Client: The target is an anti-sigma factor antagonist from Verrucomicrobiota. Its largely helical site mixes greasy side chains with small polar and charged ones. How can a minibinder cover the greasy parts without burying polar groups unpartnered?

Target sequence: MSGQRAQLLLHFREMSLPNPPKVLVLQGEIDLHVSSNVGASLAKIIDQQPSRQIVNLREVSYIDSSGLAALITAAKNVEDYGGRLMLTGVAENVRTILENAHLIEFFSVFPHVDAALAAT

Starting binder, 85 residues: MLSEEEKLLLRRRELFAYFEELMKEFRESLEPREERKEKGLLAGEEMKEFQRDARFFAAFQRLFQAAWGLHERREGRGFDFEFED

Predicted complex (target, then binder):
């Protein structure tokens, strides 16, 4: 792939390539007091407009509705530029809350980061 | 010197105020576009943005209902106080 044709194809691919995925790892308890910091951290990363914003919840022992609202806000902001917000490591109790409230569809949920990176 | 019960009540009031303000901001953003849509004046990218924002507004409404222990039915009944228009 050298010469003029290869350079044109590389230029086209470079112009259409999405921004790299980003992974944010959260841990501990996400309640009202923590959720503003989570939201601020997400907003800072989302300013780079990653094609996939992955939020790893495997080390999260508890998340309440304020933490989920921060994640939904981030999902909206990511979707505004055509990206995807992806959750990984979602505990069974959190998953049940999302399913019962019909919120699972607002989050692309995967078992781990590698699965989220491999998704189409 | 707050009791554990009083601390829980204060946390619930703080969470309620947070969701009320969030829902108000979304409603104020949606209302002008909803009026334009009803008049047939919303199209193209504005329609897509409105539909996306309306989906997320509905998501916050459902999250709030789940957080307050309201039973969710298809019609969203119960004490959805002053949140629904």
């Amino acid at each position: 792939m050298s010469g003029q044709r290869a350079q044109l194809l590389l230029h086209f691919r470079e112009m259409s390539l999405p921004n790299p995925p980003k992974v944010l790892v959260l841990q501990g308890e996400i309640d009202l007091h923590v959720s503003s910091n989570v939201g601020a951290s997400l907003a800072k990363i989302i300013d780079q407009q990653p094609s996939r914003q992955i939020v790893n919840l495997r080390e999260v022992s508890y998340i309440d509705s304020s933490g989920l609202a921060a994640l939904i806000t981030a999902a909206k902001n990511v979707e505004d530029y055509g990206g995807r917000l992806m959750l990984t490591g979602v505990a069974e109790n959190v998953r049940t809350i999302l399913e019962n409230a019909h919120l699972i569809e607002f989050f692309s949920v995967f078992p781990h980061v590698d699965a989220a990176l491999a998704a189409t | 010197m707050l009791s554990e019960e009083e601390k829980l009540l204060l946390r619930r009031r703080e969470l309620f105020a947070y969701f009320e303000e969030l829902m108000k901001e979304f409603r104020e953003s949606l209302e002008p576009r909803e009026e334009r849509k009803e008049k047939g004046l919303l199209a193209g990218e504005e329609m897509k943005e409105f539909q996306r924002d309306a989906r997320f507004f509905a998501a916050f409404q459902r999250l709030f209902q789940a957080a307050w222990g309201l039973h969710e039915r298809r019609e969203g009944r119960g004490f959805d106080f002053e949140f629904e228009d």

Consultant: The structures and binding effects we have to go on come from computation, not experiment. The starting binder has no reliable placement on the target. Each step mutates the best binder so far, the baseline, and is compared with it.

Client: What do R55E, F56W and A59L do in the binder's second helix?

Consultant: They make a poorer predicted binder, so the start remains the baseline. Neither design settles into a dependable pose, which leaves no contacts to explain the difference.

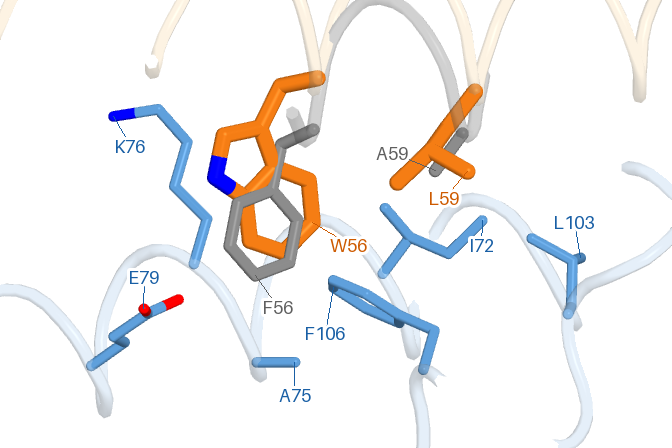
F56W and A59L near target Ile72, Lys76 and Phe106, with old side chains in gray, new ones in orange and target residues in blue. Throughout, dashed lines are the polar contacts of just the one model drawn; only those that persist from model to model count as bonds in the text.

Client: And E49Q with A59I, on the same helix?

Consultant: Predicted affinity is higher, and both mutations are kept. A defined pose appears, in which binder Gln49 hydrogen-bonds to target Asp80 and binder Ile59 rests against target Ile72, Leu103 and Phe106. Isoleucine plausibly fills that hydrophobic patch better than alanine, though either mutation could be responsible.

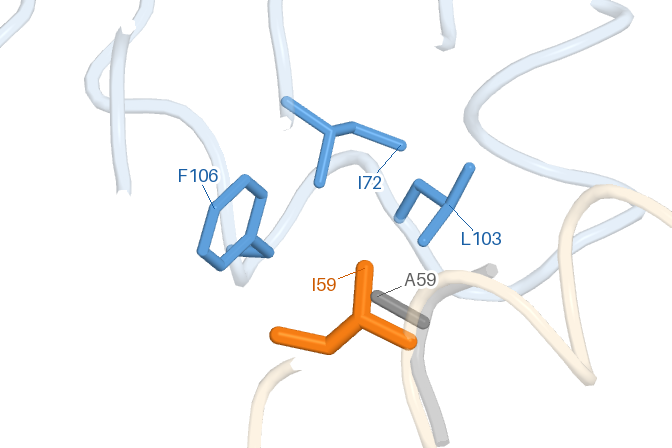
A59I with target Ile72, Leu103 and Phe106.

Client: How about L22Q, Q51E and D53H?

Consultant: Predicted binding is weaker, and the baseline stays. Binder Leu22 and Gln51 have no consistent partners, but Asp53 forms a salt bridge with target Lys76, despite lying near the target's negative Asp80. Giving up that bridge may help explain why the pose becomes uncertain.

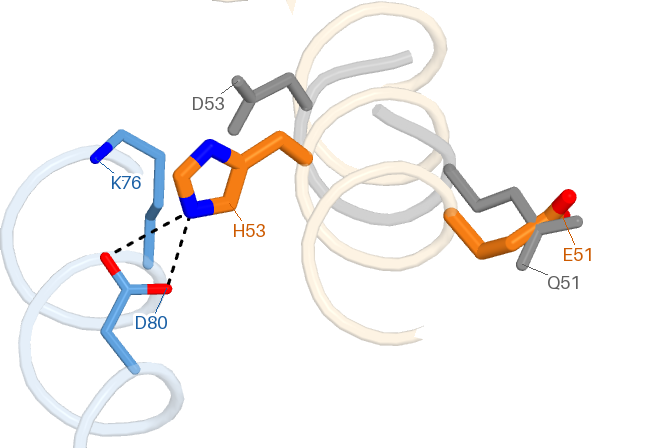
D53H and Q51E with target Lys76 and Asp80.

Client: What comes of D53I, R55E and I59L?

Consultant: This is a far poorer predicted binder, with no trustworthy pose, and it is set aside. Binder Asp53 and Arg55 pair with target Lys76 and Glu79 in the baseline, so removing one charge and reversing the other probably costs both bridges. Leucine may also fit the hydrophobic patch differently from binder Ile59.

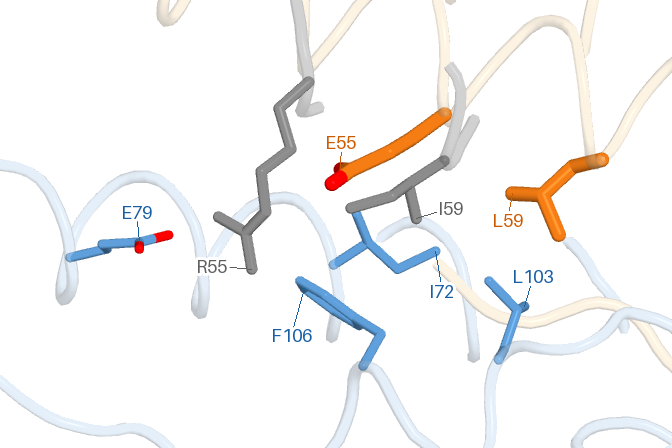
I59L and R55E laid onto the baseline pose, with target Ile72, Glu79, Leu103 and Phe106.

Client: What about E25S, F56L and F60L?

Consultant: Predicted binding is far stronger, and all three enter the baseline. Binder Phe56 touches target Ile72, Ala75, Lys76, Glu79 and Phe106, whereas Leu56 keeps the hydrophobic Ile72 and Phe106. Binder Phe60 touches target Ala69, Ile72 and Thr73, whereas Leu60 keeps Ala69. Binder position 25 has no lasting contact either way.

The pose also shifts. Binder Tyr18 now meets target Ser35 and hydrogen-bonds to the backbone of target Ser66 and Ala70, while binder Arg52, Asp53 and Arg55 lose their bridges to target Asp80, Lys76 and Glu79. The smaller leucines may let the first helix settle closer, but no mutation is tested alone.

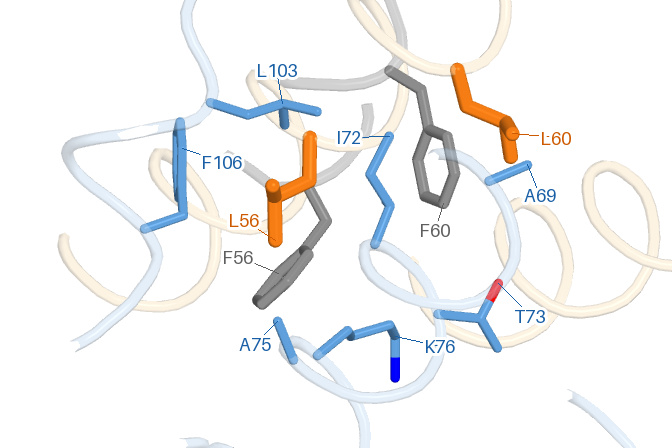
F56L and F60L with target Ala69, Ile72, Thr73 and Phe106.

Client: How do L56I, F79L and F81L fare?

Consultant: They are predicted to be very damaging and are dropped. In the binder's loop, Phe81 lies against target Asp64, Ser65 and Leu68, while Phe79 grazes target Tyr62. Losing those rings, or changing the branching of binder Leu56, could account for the loss of a clear pose.

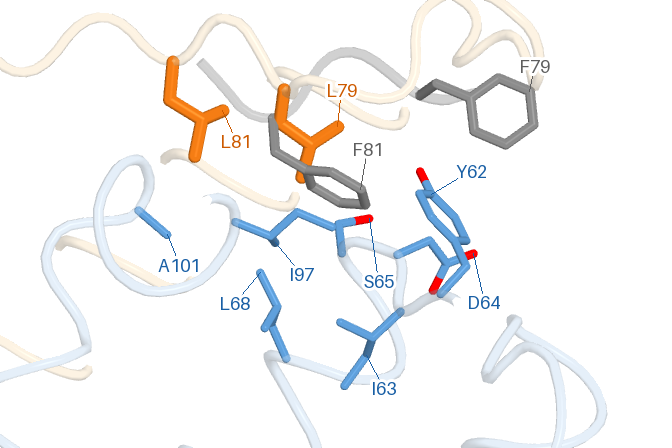
F81L and F79L laid onto the baseline pose, with target Tyr62, Asp64, Ser65 and Leu68.

Client: And a step with F19T, R52V and F81S?

Consultant: Predicted affinity is far lower, so the baseline stands. Binder Phe19 covers target Ser65, Ser66 and Ala69, and binder Arg52 lies along target Glu79 and Phe106, hydrogen-bonding to the latter's backbone. Shortening both, along with binder Phe81, probably removes too much surface to hold a pose.

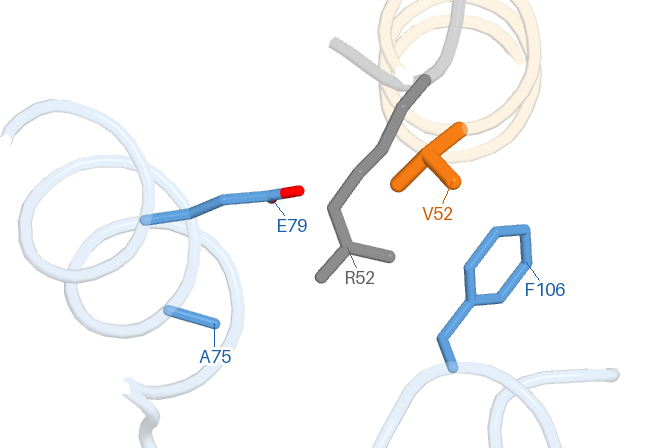
R52V with target Ala75, Glu79 and Phe106.

Client: What do L15Y and F26V do in the first helix?

Consultant: They give a much poorer predicted binder with no settled placement, and neither is kept. Binder Leu15 contacts target Leu32, and binder Phe26 contacts target Ile72 and Lys76. Tyrosine may crowd the first spot, while valine may fall short of the second.

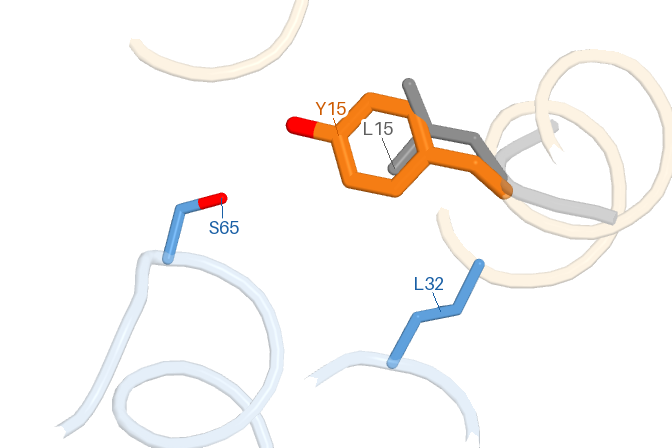
L15Y laid onto the baseline pose, with target Leu32 and Ser65.

Client: What about E14A, L22Q and S29D?

Consultant: These are predicted to be advantageous and are carried forward. Binder position 22 trades leucine's contact with target Ala69 for glutamine's hydrogen bond to target Thr73. Binder Asp29 leans on target Lys76, replacing serine's hydrogen bond with a salt bridge. Binder position 14 still only brushes target Leu32, and binder Phe81 gains target Ala101.

Better polar pairing is a likely reason. L22Q also appears in the unsuccessful third step, so its value may depend on the pose or the accompanying mutations.

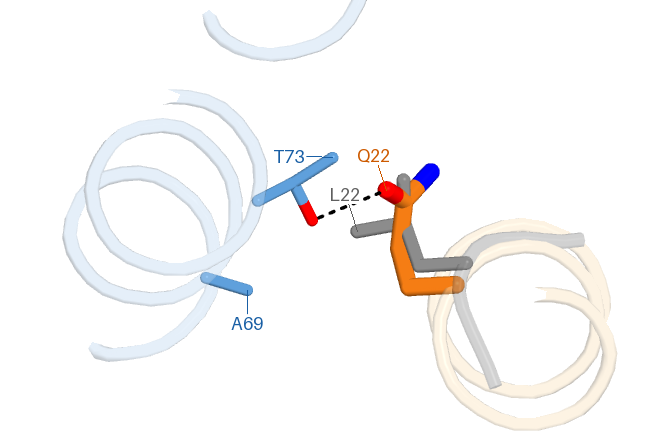
L22Q with target Ala69 and Thr73.

Client: How do A67G, E72A and R74S turn out?

Consultant: Predicted binding is far weaker, and they are discarded. The contacts don't explain it: binder Ala67 merely skims target Ser65, a touch that glycine loses, and binder loop positions 72 and 74 have no stable partners before or after. Glycine might destabilize the helix.

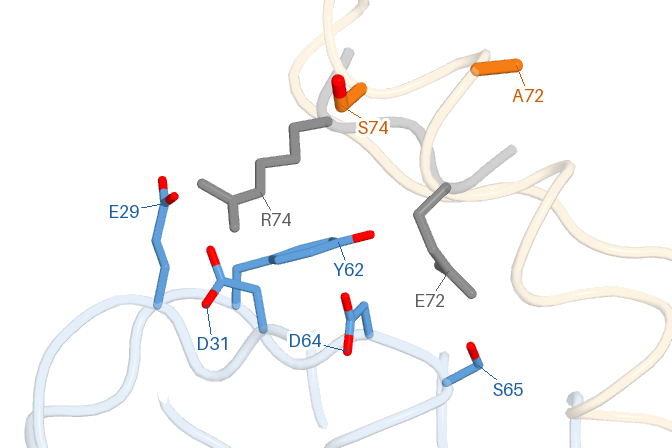
R74S and E72A with target Glu29, Asp31, Tyr62 and Asp64.

Client: And F19V, E72R and R74A?

Consultant: Predicted affinity is much lower, with no reliable pose, so the baseline holds. Valine probably cannot cover target Ser65, Ser66 and Ala69 as binder Phe19 does, although the loop mutations may contribute too.

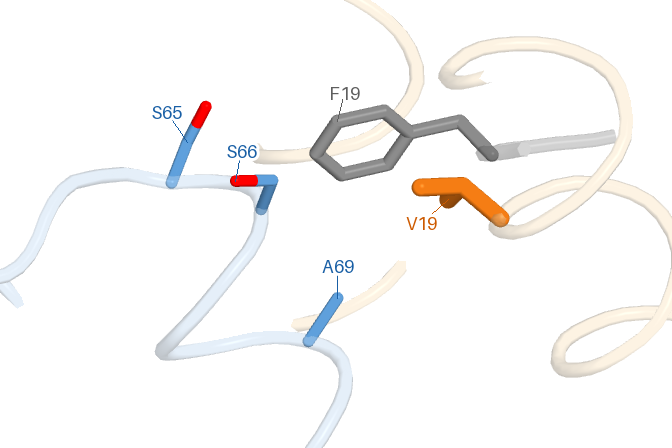
F19V with target Ser65, Ser66 and Ala69.

Client: What happens with L63R, F79Y and F81A?

Consultant: The result is a far poorer predicted binder, and it is not kept. Binder Leu63 sits against target Ser65 and Leu68, binder Phe81 against target Leu68, Asn100 and Ala101, and binder Phe79 makes only glancing contacts. Putting a charge beside target Leu68 while removing a ring from it could be why the pose becomes undefined.

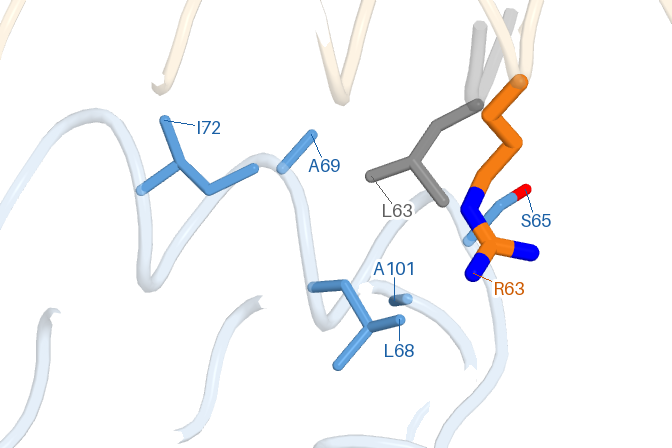
L63R laid onto the baseline pose, with target Ser65, Leu68 and Ala101.

Client: How about Y18F, L63T and A67Q?

Consultant: The set is predicted to be severely damaging and is rejected, with no credible pose. Phenylalanine lacks the hydroxyl that binder Tyr18 can offer the target backbone, threonine gives target Leu68 less hydrophobic surface, and glutamine adds bulk near target Ser65. This step cannot separate those effects.

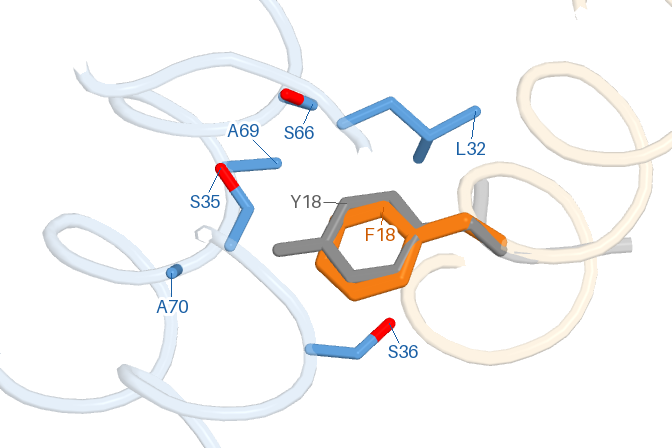
Y18F with target Leu32, Ser35, Ser66 and Ala70.

Client: What of R11K, L56Y and L63H?

Consultant: Predicted binding is much weaker and the placement doubtful, so nothing carries over. Binder Arg11 hardly reaches target Leu32, which makes the leucine mutations likelier causes. Bulkier, more polar rings may fit badly against target Ile72, Phe106 and Leu68.

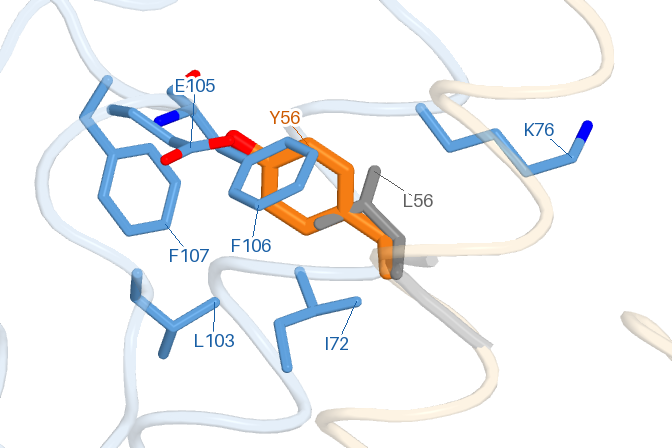
L56Y laid onto the baseline pose, with target Ile72, Leu103 and Phe106.

Client: And R55E, E72A and F81Y?

Consultant: Predicted affinity is far lower, and the baseline is unchanged. Binder position 55 keeps touching target Phe106 but loses its salt bridge, which in this baseline is to target Glu105. Binder Tyr81 holds none of phenylalanine's contacts, perhaps because its hydroxyl resists burial, and binder position 72 stays uninvolved. Binder Ile59 also loses target His102, while binder Asp29 and Asp53 approach the like charges of target Asp80 and Glu79.

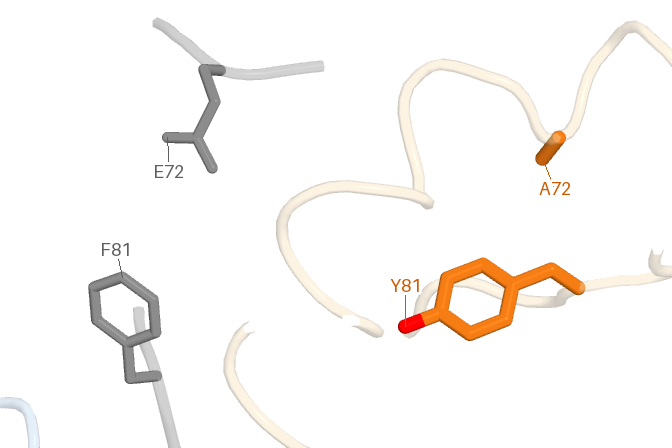
F81Y and E72A, with the old binder laid onto the new pose and no target residue near enough to draw.

Client: What do R55Q and F79Q do?

Consultant: They make a poorer predicted binder and are left out. Binder Gln55 still meets target Phe106 but cannot form a salt bridge with target Glu105, suggesting that the positive charge matters. However, binder position 79 also loses its faint contacts with target Ser65, Ile97 and Asn100, and binder Phe81 loses target Ala101.

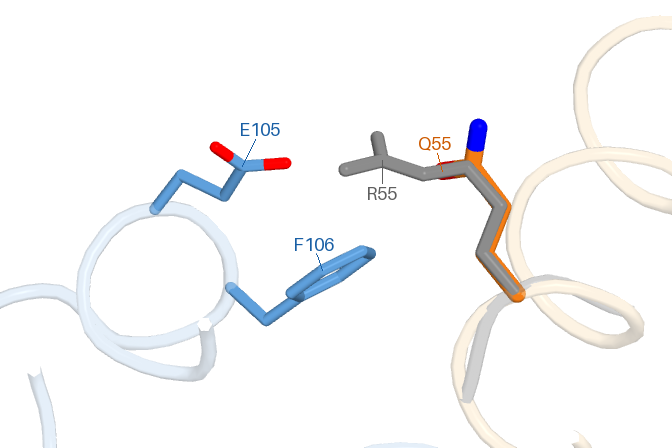
R55Q with target Glu105 and Phe106.

Client: How does Y18F fare with K48R?

Consultant: The pair is predicted to be tolerated, with binding about unchanged, and the baseline stays. Binder Phe18 keeps target Leu32, Ser35 and Ser66, swaps target Ala69 for Ser36, and loses the backbone hydrogen bonds. Binder position 48 has no regular partner either way, and binder Phe81 again loses target Ala101. The ring therefore seems more important than the hydroxyl, which points to L63T or A67Q in the thirteenth step.

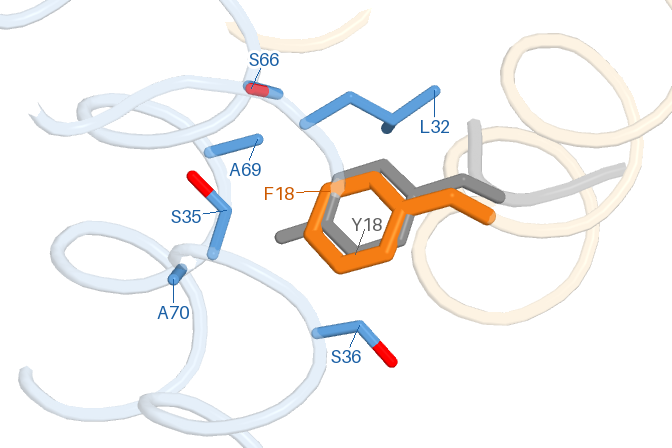
Y18F with target Leu32, Ser35, Ser36 and Ser66.

Client: Which design is best overall?

Consultant: The one from the ninth step, a far better predicted binder than the start, with a confidently modelled interface. It carries E14A, L22Q, E25S, S29D, E49Q, F56L, A59I and F60L.

Final sequence: MLSEEEKLLLRRRALFAYFEEQMKSFREDLEPREERKEKGLLAGEEMKQFQRDARLFAILQRLFQAAWGLHERREGRGFDFEFED

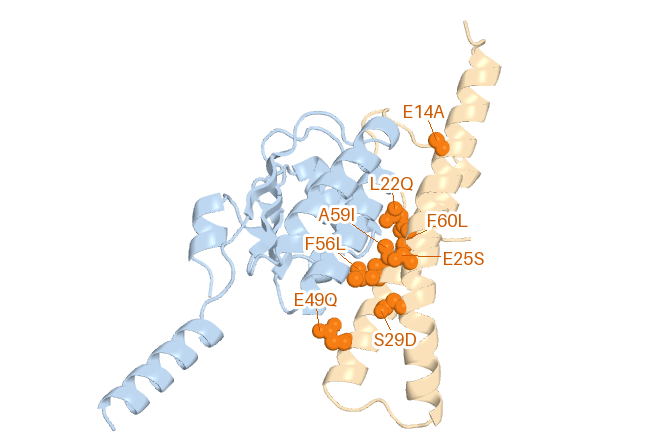
The final complex, with the target pale blue, the binder pale orange and side chains that differ from the start as orange spheres.

Client: So what does this target want from a binder?

Consultant: The predictions favor an aliphatic center, with binder Leu56, Ile59, Leu60 and Leu63 over target Leu68, Ala69, Ile72, Leu103 and Phe106. Around it they favor binder Leu15 and aromatic rings: tyrosine or phenylalanine at 18, and phenylalanine at 19, 26 and 81. At the polar edge they favor matched partners, with binder Gln22, Asp29, Arg52 and Arg55 facing target Thr73, Lys76, Glu79 and Glu105, respectively.

Because the mutations come in groups, each preference is an inference. On that basis, avoid large rings at binder position 56, polar or charged side chains at 63, smaller replacements for those phenylalanines, and loss of the positive charge at 55.